# Fitting a nanobody to an Arabidopsis BTB/POZ protein

The site on At4g08455, a BTB/POZ domain-containing protein from Arabidopsis thaliana, posed a problem of mixed chemistry. Its helices presented nonpolar side chains among charged and amide groups, so a binder had to cover the greasy surface without leaving buried polar groups unpaired.

Target sequence: MRCISCREEYLPRNAGTCKECYVEAGETEEELKREIDDLKAKVAFLRLSSSLDHGTSSTSRSFTDVVLIASEDNAGSPPIPAHKSVLVSRSPVFKAMLENEMEESLSGTIKISDVSYDALRTFVYYLYTAEACLDEQMACDLLVMSEKYQVKHLKSYCERFLVTKLSPDNSLMTYAFAHQHNAKHVLDAALSQIVENMDKLTKREEYMELVEKDPRLIVEIYEAYLSKQVNTAAGGTSTSKTS

Starting nanobody: EVQLVESGGGLVQPGGSLRLSCAASGFTFSKYAMYWVRQAPGKGLEWVSEISSSGSYTKYPDSVKGRFTISRDNAKNTLYLQMNSLRPEDTAVYYCARDSYRPFAPTKEYFDYRGQGTLVTVSS

Computed backbone of the complex, before any changes:
């Protein structure tokens, strides 16, 4: 076992390391931990949580200049007060809406249809804090909203959560959902699951429904399946010892 | 800015006909299967019709099969519902809705957007 810093010595990944490289890796780990702690402190300083316990904080969210309303015609949802500056800084869509003197900018009201109050509240909370409490349905709701309002950080967060919930049983619907909302990380992960379970999934009712509703999705799945089969055959052939 | 705007509702006699329209904007209409759903006074939402993204496949519940015809014009971003032989039981607010796939949801017929609706009243 040899170190690269000790005259071209190279340690394969997962191979044993010399004492000097082990110490250097430990020092690098400590530097990264310190950077993480520093970043956490910076985030805590910048966070605009509604539950902040500051000496200057009141029970009121003073200086709000816009309200968001989950508008589903059964009007019972309380308005969510917010700051235009926060919305604009987090979303190019809110920036365009609020800077171009559209009805929302002039009225101070943003009505968002076909969203639950809980999803809208969680979305707004994320814009202020970069935190959201997710379950499977909330992650889907927030992913849709994050795509609509172009909040990339929230979209990535929701995608990572949904990938952790991915299974063969939900892979077809998750793929279709990710395709509708341009969720590439979820799309790729779901496609891998589908390709690995192709024989079972092509017999499911969900597969036939996709053939009827969105045949483009089926073409993409089949092309990915064929590409894997070709690459596996080519890789096995090209790596043979005789060649 | 997904928008769905229904029109064509009104008062009609039993046995009459109406044609509903839904103008879609803010998304690639041809990418989505679409629904008509309705809500009678004091009732929940009832599925009325479904059409595939291309328009090649349609579904209807028994309550309207043979009387209602869903269609779409993807070049005009418009969904239609032709309603014939109308009955008093068809009185409802009619919504067009965009189909959405939802993992982990218990129902197949999930939609993420609907319009504000158009009222159809069938009364003598």
């Amino acid at each position: 076992m040899r170190c690269i810093s000790c005259r071209e010595e190279y340690l394969p990944r997962n191979a044993g390391t010399c004492k000097e490289c082990y110490v250097e890796a430990g020092e690098t780990e400590e530097e990264l931990k310190r950077e993480i702690d520093d970043l956490k402190a910076k985030v805590a300083f910048l966070r605009l949580s509604s539950s902040l316990d500051h000496g200057t904080s009141s029970t009121s969210r003073s200086f709000t200049d816009v309200v968001l309303i989950a508008s589903e015609d059964n009007a019972g949802s309380p308005p969510i007060p917010a700051h235009k500056s926060v919305l604009v800084s987090r979303s190019p869509v809110f920036k365009a809406m609020l800077e171009n003197e559209m009805e929302e900018s002039l009225s101070g009201t943003i009505k968002i249809s076909d969203v639950s109050y809980d999803a809208l509240r969680t979305f707004v909370y994320y814009l202020y804090t970069a935190e959201a409490c997710l379950d499977e349905q909330m992650a889907c709701d927030l992913l849709v909203m994050s795509e609509k309002y172009q909040v990339k950080h929230l979209k990535s967060y929701c995608e990572r959560f949904l990938v952790t919930k991915l299974s063969p049983d939900n892979s077809l619907m998750t793929y279709a959902f990710a395709h509708q909302h341009n969720a590439k990380h979820v799309l790729d992960a779901a496609l891998s699951q589908i390709v690995e379970n192709m024989d079972k999934l092509t017999k499911r009712e969900e597969y036939m429904e996709l053939v009827e509703k969105d045949p483009r999705l089926i073409v993409e799945i089949y092309e990915a399946y064929l590409s894997k089969q070709v690459n596996t055959a080519a890789g096995g052939t090209s790596t043979s010892k005789t060649s | 800015e997904v928008q769905l705007v229904e029109s064509g509702g009104g008062l009609v006699q039993p046995g009459g006909s109406l044609r509903l329209s839904c103008a879609a904007s803010g998304f690639t209409f041809s990418k989505y299967a679409m629904y008509w759903v309705r809500q009678a006074p004091g009732k929940g939402l009832e599925w009325v019709s479904e059409i595939s993204s291309s328009g090649s496949y349609t579904k209807y519940p028994d309550s309207v099969k043979g009387r209602f015809t869903i269609s779409r014009d993807n070049a005009k971003n418009t969904l239609y519902l032709q309603m014939n032989s109308l009955r008093p039981e068809d009185t409802a607010v009619y919504y067009c809705a965009r189909d959405s796939y939802r993992p982990f949801a218990p129902t197949k017929e999930y939609f993420d957007y609907r319009g504000q609706g158009t009222l159809v009243t069938v009364s003598s």

All structures and outcomes came from a computer model's assessment of the interface, with nothing measured at the bench. Each mutant was made from, and compared with, the best design so far, called the template. Numbering is sequential along each chain rather than by an antibody scheme, and residues belong to the nanobody unless marked as the target's.

## 1. K31D, R102Q, K108H

This mutant was strongly disfavored by the calculation. In CDR3, R102 had formed a salt bridge with target D141, and K108 another with target E209, while K31 in CDR1 only grazed the surface. Removing positive charge probably spoiled those pairings, but the mutant could not be placed reliably enough to tell.

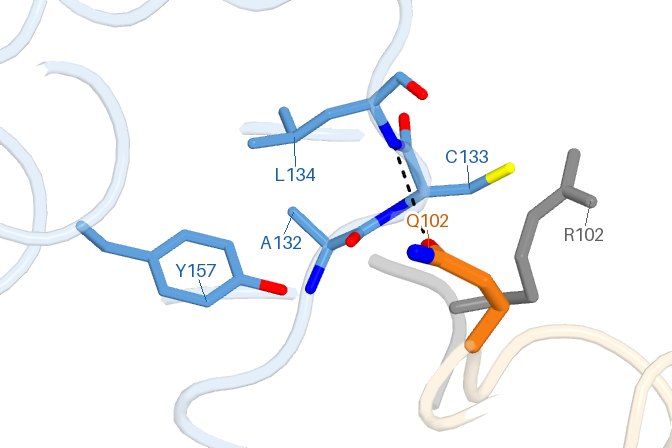
R102Q, with the old binder laid onto the new pose, showing the old side chain in gray, the new in orange, and target A132, C133, L134 and Y157 in blue. Dashes in these pictures mark polar contacts in a single prediction; the discussion ignores those that don't recur across predictions.

## 2. Y32L, S100H, Y113K

Predicted affinity fell. Y32 had rested against target Q180 and Y113 against target D114, while S100 made only glancing contact. Losing the aromatic rings may have cost packing, although no dependable pose emerged.

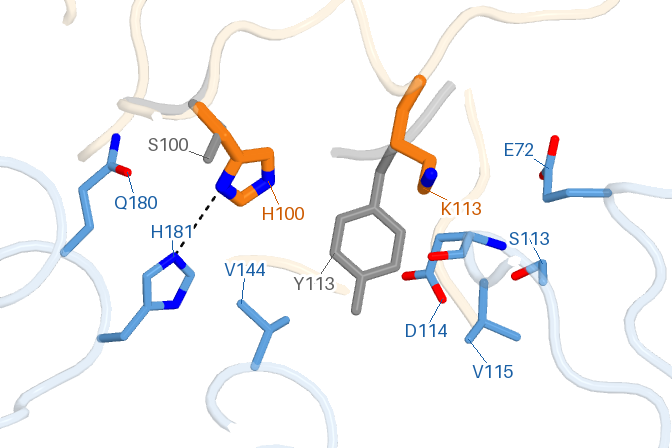
Y113K and S100H, with target D114, V144, Q180 and H181.

## 3. R98A, D99S, E109Q

These substitutions were predicted to strengthen binding, and the mutant became the template. Position 99 gave up a salt bridge with target K213, and positions 98 and 109 had no lasting target contact before or after. Elsewhere, the K31 backbone gained a hydrogen bond to target Q180, and Y57 packed against target K213. The loops may have resettled, but no single substitution could be credited.

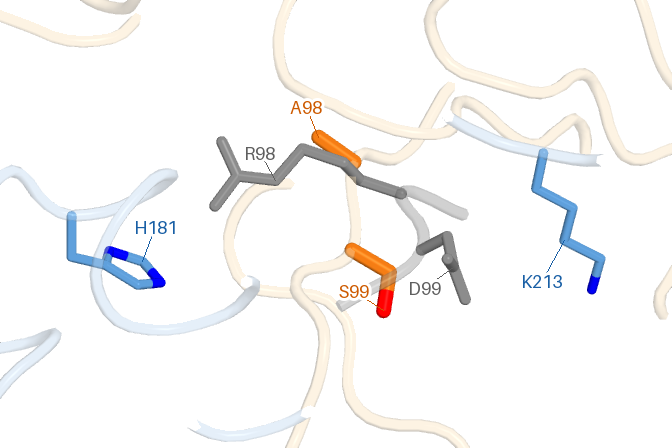
D99S and R98A, with target H181 and K213.

## 4. K31L, Y101M

The pair was computed to be highly unfavorable. K31 had hydrogen-bonded to target N182 and the backbone of target H179, which a leucine side chain cannot do. Y101 had lain against target M173, A176, Q180 and L210. The mutant's placement was uncertain, and either change could have been responsible.

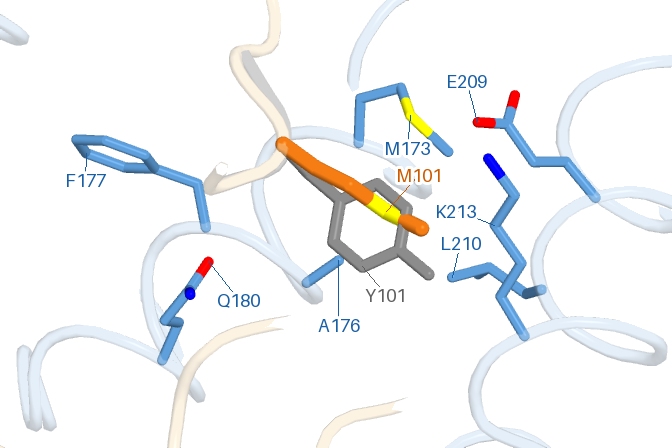
Y101M, with target M173, A176, F177 and L210.

## 5. Y32N, S54Q, Y101S

The calculation disfavored this combination. Q54 reached target R216, but position 32 lost its packing against target H181, and S101 merely brushed the patch that tyrosine had covered. Serine was probably too small and polar for that largely hydrophobic surface.

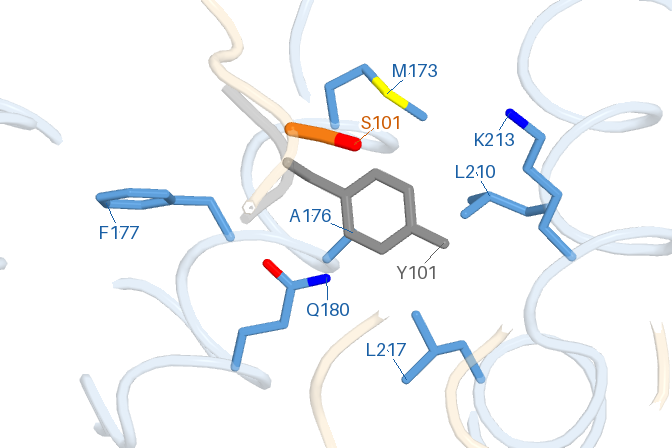
Y101S, with target M173, F177, L210 and L217.

## 6. K31R, S99G

Predicted affinity was essentially unchanged, so the template stood. Arginine preserved lysine's hydrogen bonds to target H179, Q180 and N182, as might be expected of another long, positive residue. The G99 backbone bonded to target Q180, but S53 lost a hydrogen bond to target D214, and such changes may have cancelled out.

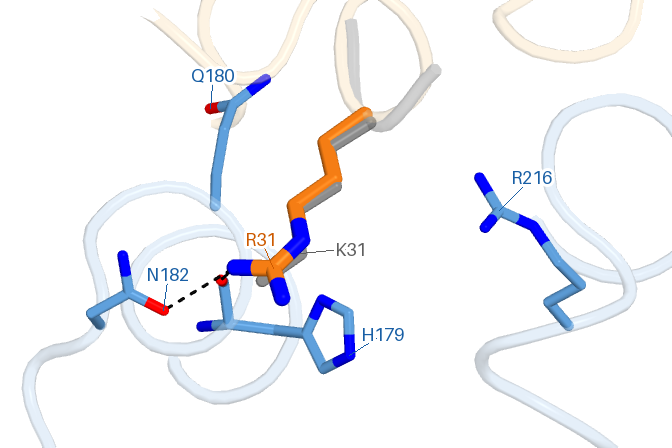
K31R, with target H179, Q180, N182 and R216.

## 7. A33S, S99G, A105S

The calculation favored this mutant, which became the template. G99 again made a backbone hydrogen bond to target Q180, which S99 had only skimmed, and Y101 gained packing against target F177 and D214. Neither new serine added a contact. Glycine may have helped CDR3 settle, although it had brought no net gain alongside K31R.

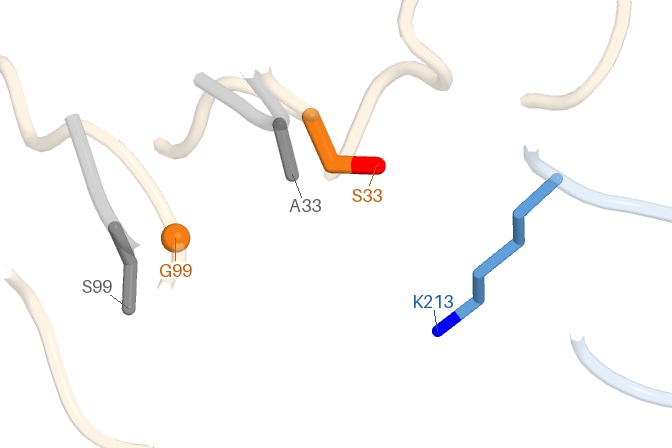
S99G and A33S, with target K213.

## 8. Y32L, S105Q, D112N

These changes were computed to be neutral and were not kept. L32 retained packing against target Q180 but lacked tyrosine's hydrogen bond to target H181. N112 lost aspartate's hold on target V144 and H181, and position 105 stayed peripheral. A new salt bridge between E1 and target K148 may have compensated.

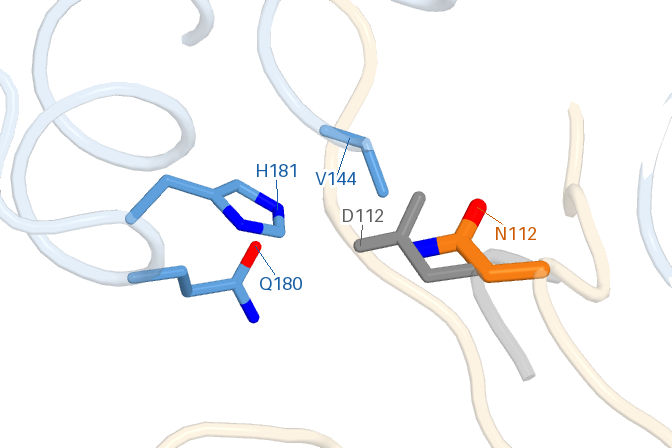
D112N, with target V144, Q180 and H181.

## 9. Y57K, Y101M

Predicted binding held about level, leaving the template in place. K57 gave up tyrosine's packing against target E212 and K213. M101 still covered target M173, A176 and L210, suggesting that a flexible hydrophobic chain could replace the ring. That cast suspicion on K31L in mutant 4, though the templates differed.

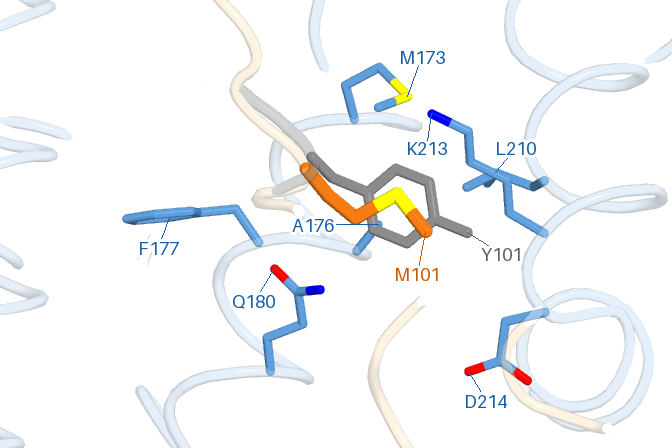
Y101M, with target M173, A176, L210 and K213.

## 10. S33A, S53Q, S105A

Predicted affinity rose, and all three substitutions were carried forward. In CDR2, Q53 kept serine's hydrogen bond to target D214 and also packed against that residue. The restored alanines made no steady target contact. Glutamine's longer reach was a plausible explanation, but it was not tested alone.

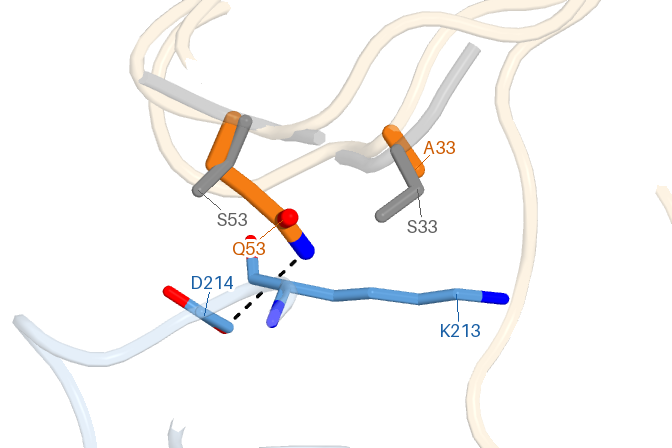
S53Q and S33A, with target K213 and D214.

## 11. S54D

The calculation was indifferent to this substitution, and it was set aside. S54 had no stable partner, and aspartate only grazed target P215, consistent with a position at the rim of the interface.

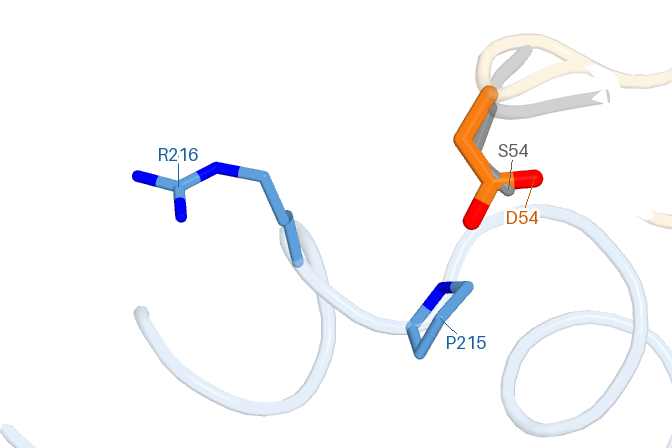
S54D, with target P215 and R216.

## 12. T28R, S30D, Q53S

Together these were predicted to weaken binding. R28 scarcely reached target N182, while S53 and the D30 backbone hydrogen-bonded to target R216. Glutamine's contacts with target D214 were gone. This fitted a preference for Q53, although the CDR1 substitutions could have contributed.

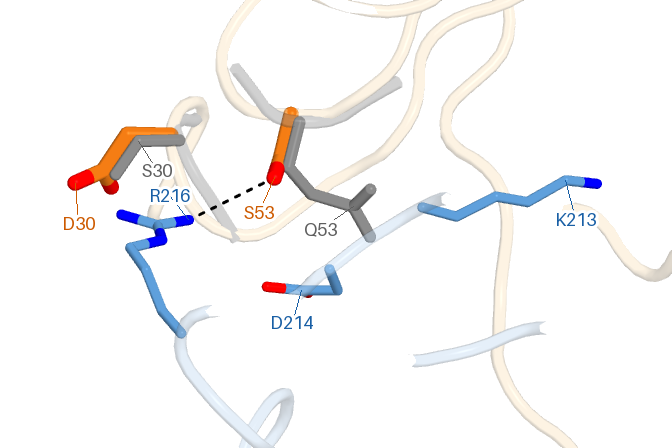
Q53S and S30D, with target K213, D214 and R216.

## 13. A33N

This substitution was computed to be unfavorable. Alanine had made no persistent target contact, whereas asparagine lightly touched target K213 and D214, and Y101 lost its packing against target F177. A residue larger than alanine or serine may have crowded the neighboring loops.

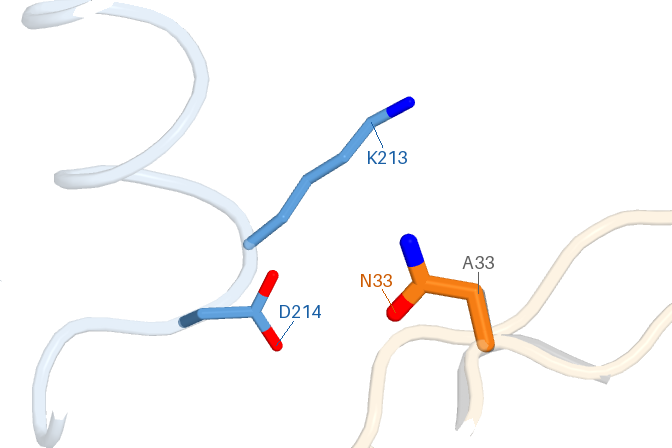
A33N, with target K213 and D214.

## 14. S54D, K108G, Q109K

Predicted affinity hardly moved, and the template was retained. D54 again skimmed target P215, and positions 108 and 109 lacked steady contacts before and after. The original salt bridge from K108 was already absent in this template, which probably made that lysine dispensable.

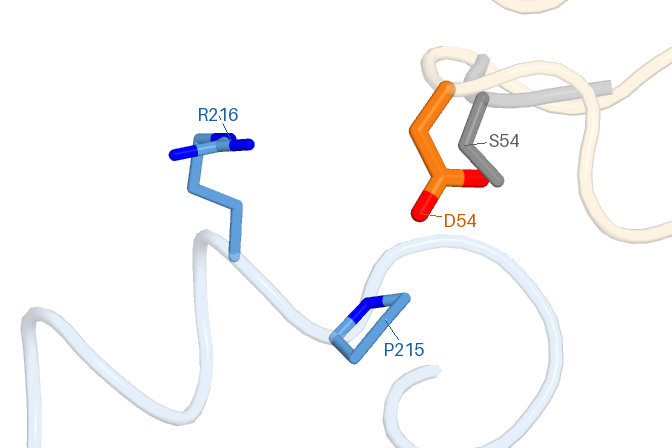
S54D in the triple mutant, with target P215 and R216.

## What the target asked of a binder

The best design was mutant 10, which differed from the start by S53Q, R98A, D99G and E109Q. The calculation strongly favored it over the starting nanobody, although its interface was modelled with only moderate confidence.

Final nanobody: EVQLVESGGGLVQPGGSLRLSCAASGFTFSKYAMYWVRQAPGKGLEWVSEISQSGSYTKYPDSVKGRFTISRDNAKNTLYLQMNSLRPEDTAVYYCAAGSYRPFAPTKQYFDYRGQGTLVTVSS

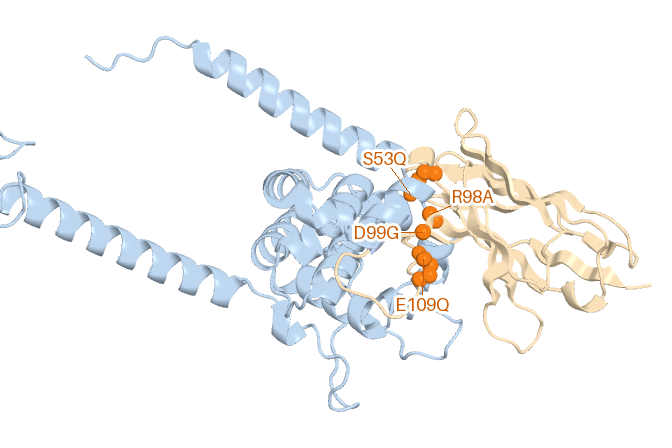
The final complex, with the target in pale blue, the binder in pale orange and side chains that differ from the start as orange spheres.

The predictions favored a hydrophobic center supplied by CDR3. Position 101 suited a large side chain, tyrosine or apparently methionine, against target M173, A176 and L210. P103 and F104, which were never varied, extended the packing to target C140, F177 and L162.

Around that center, the favored designs paired polar groups: lysine or arginine at 31 with target H179 and N182, Q53 with target D214, and the G99 backbone with target Q180. Salt bridges joined E50, R102 and R114 to target K213, D141 and D114, respectively.

The predictions argued most directly against asparagine at 33, where small residues were preferred. Leucine or aspartate at 31, serine at 101 and loss of the charge at 102 also appeared worth avoiding, though each was seen only in combination with other substitutions.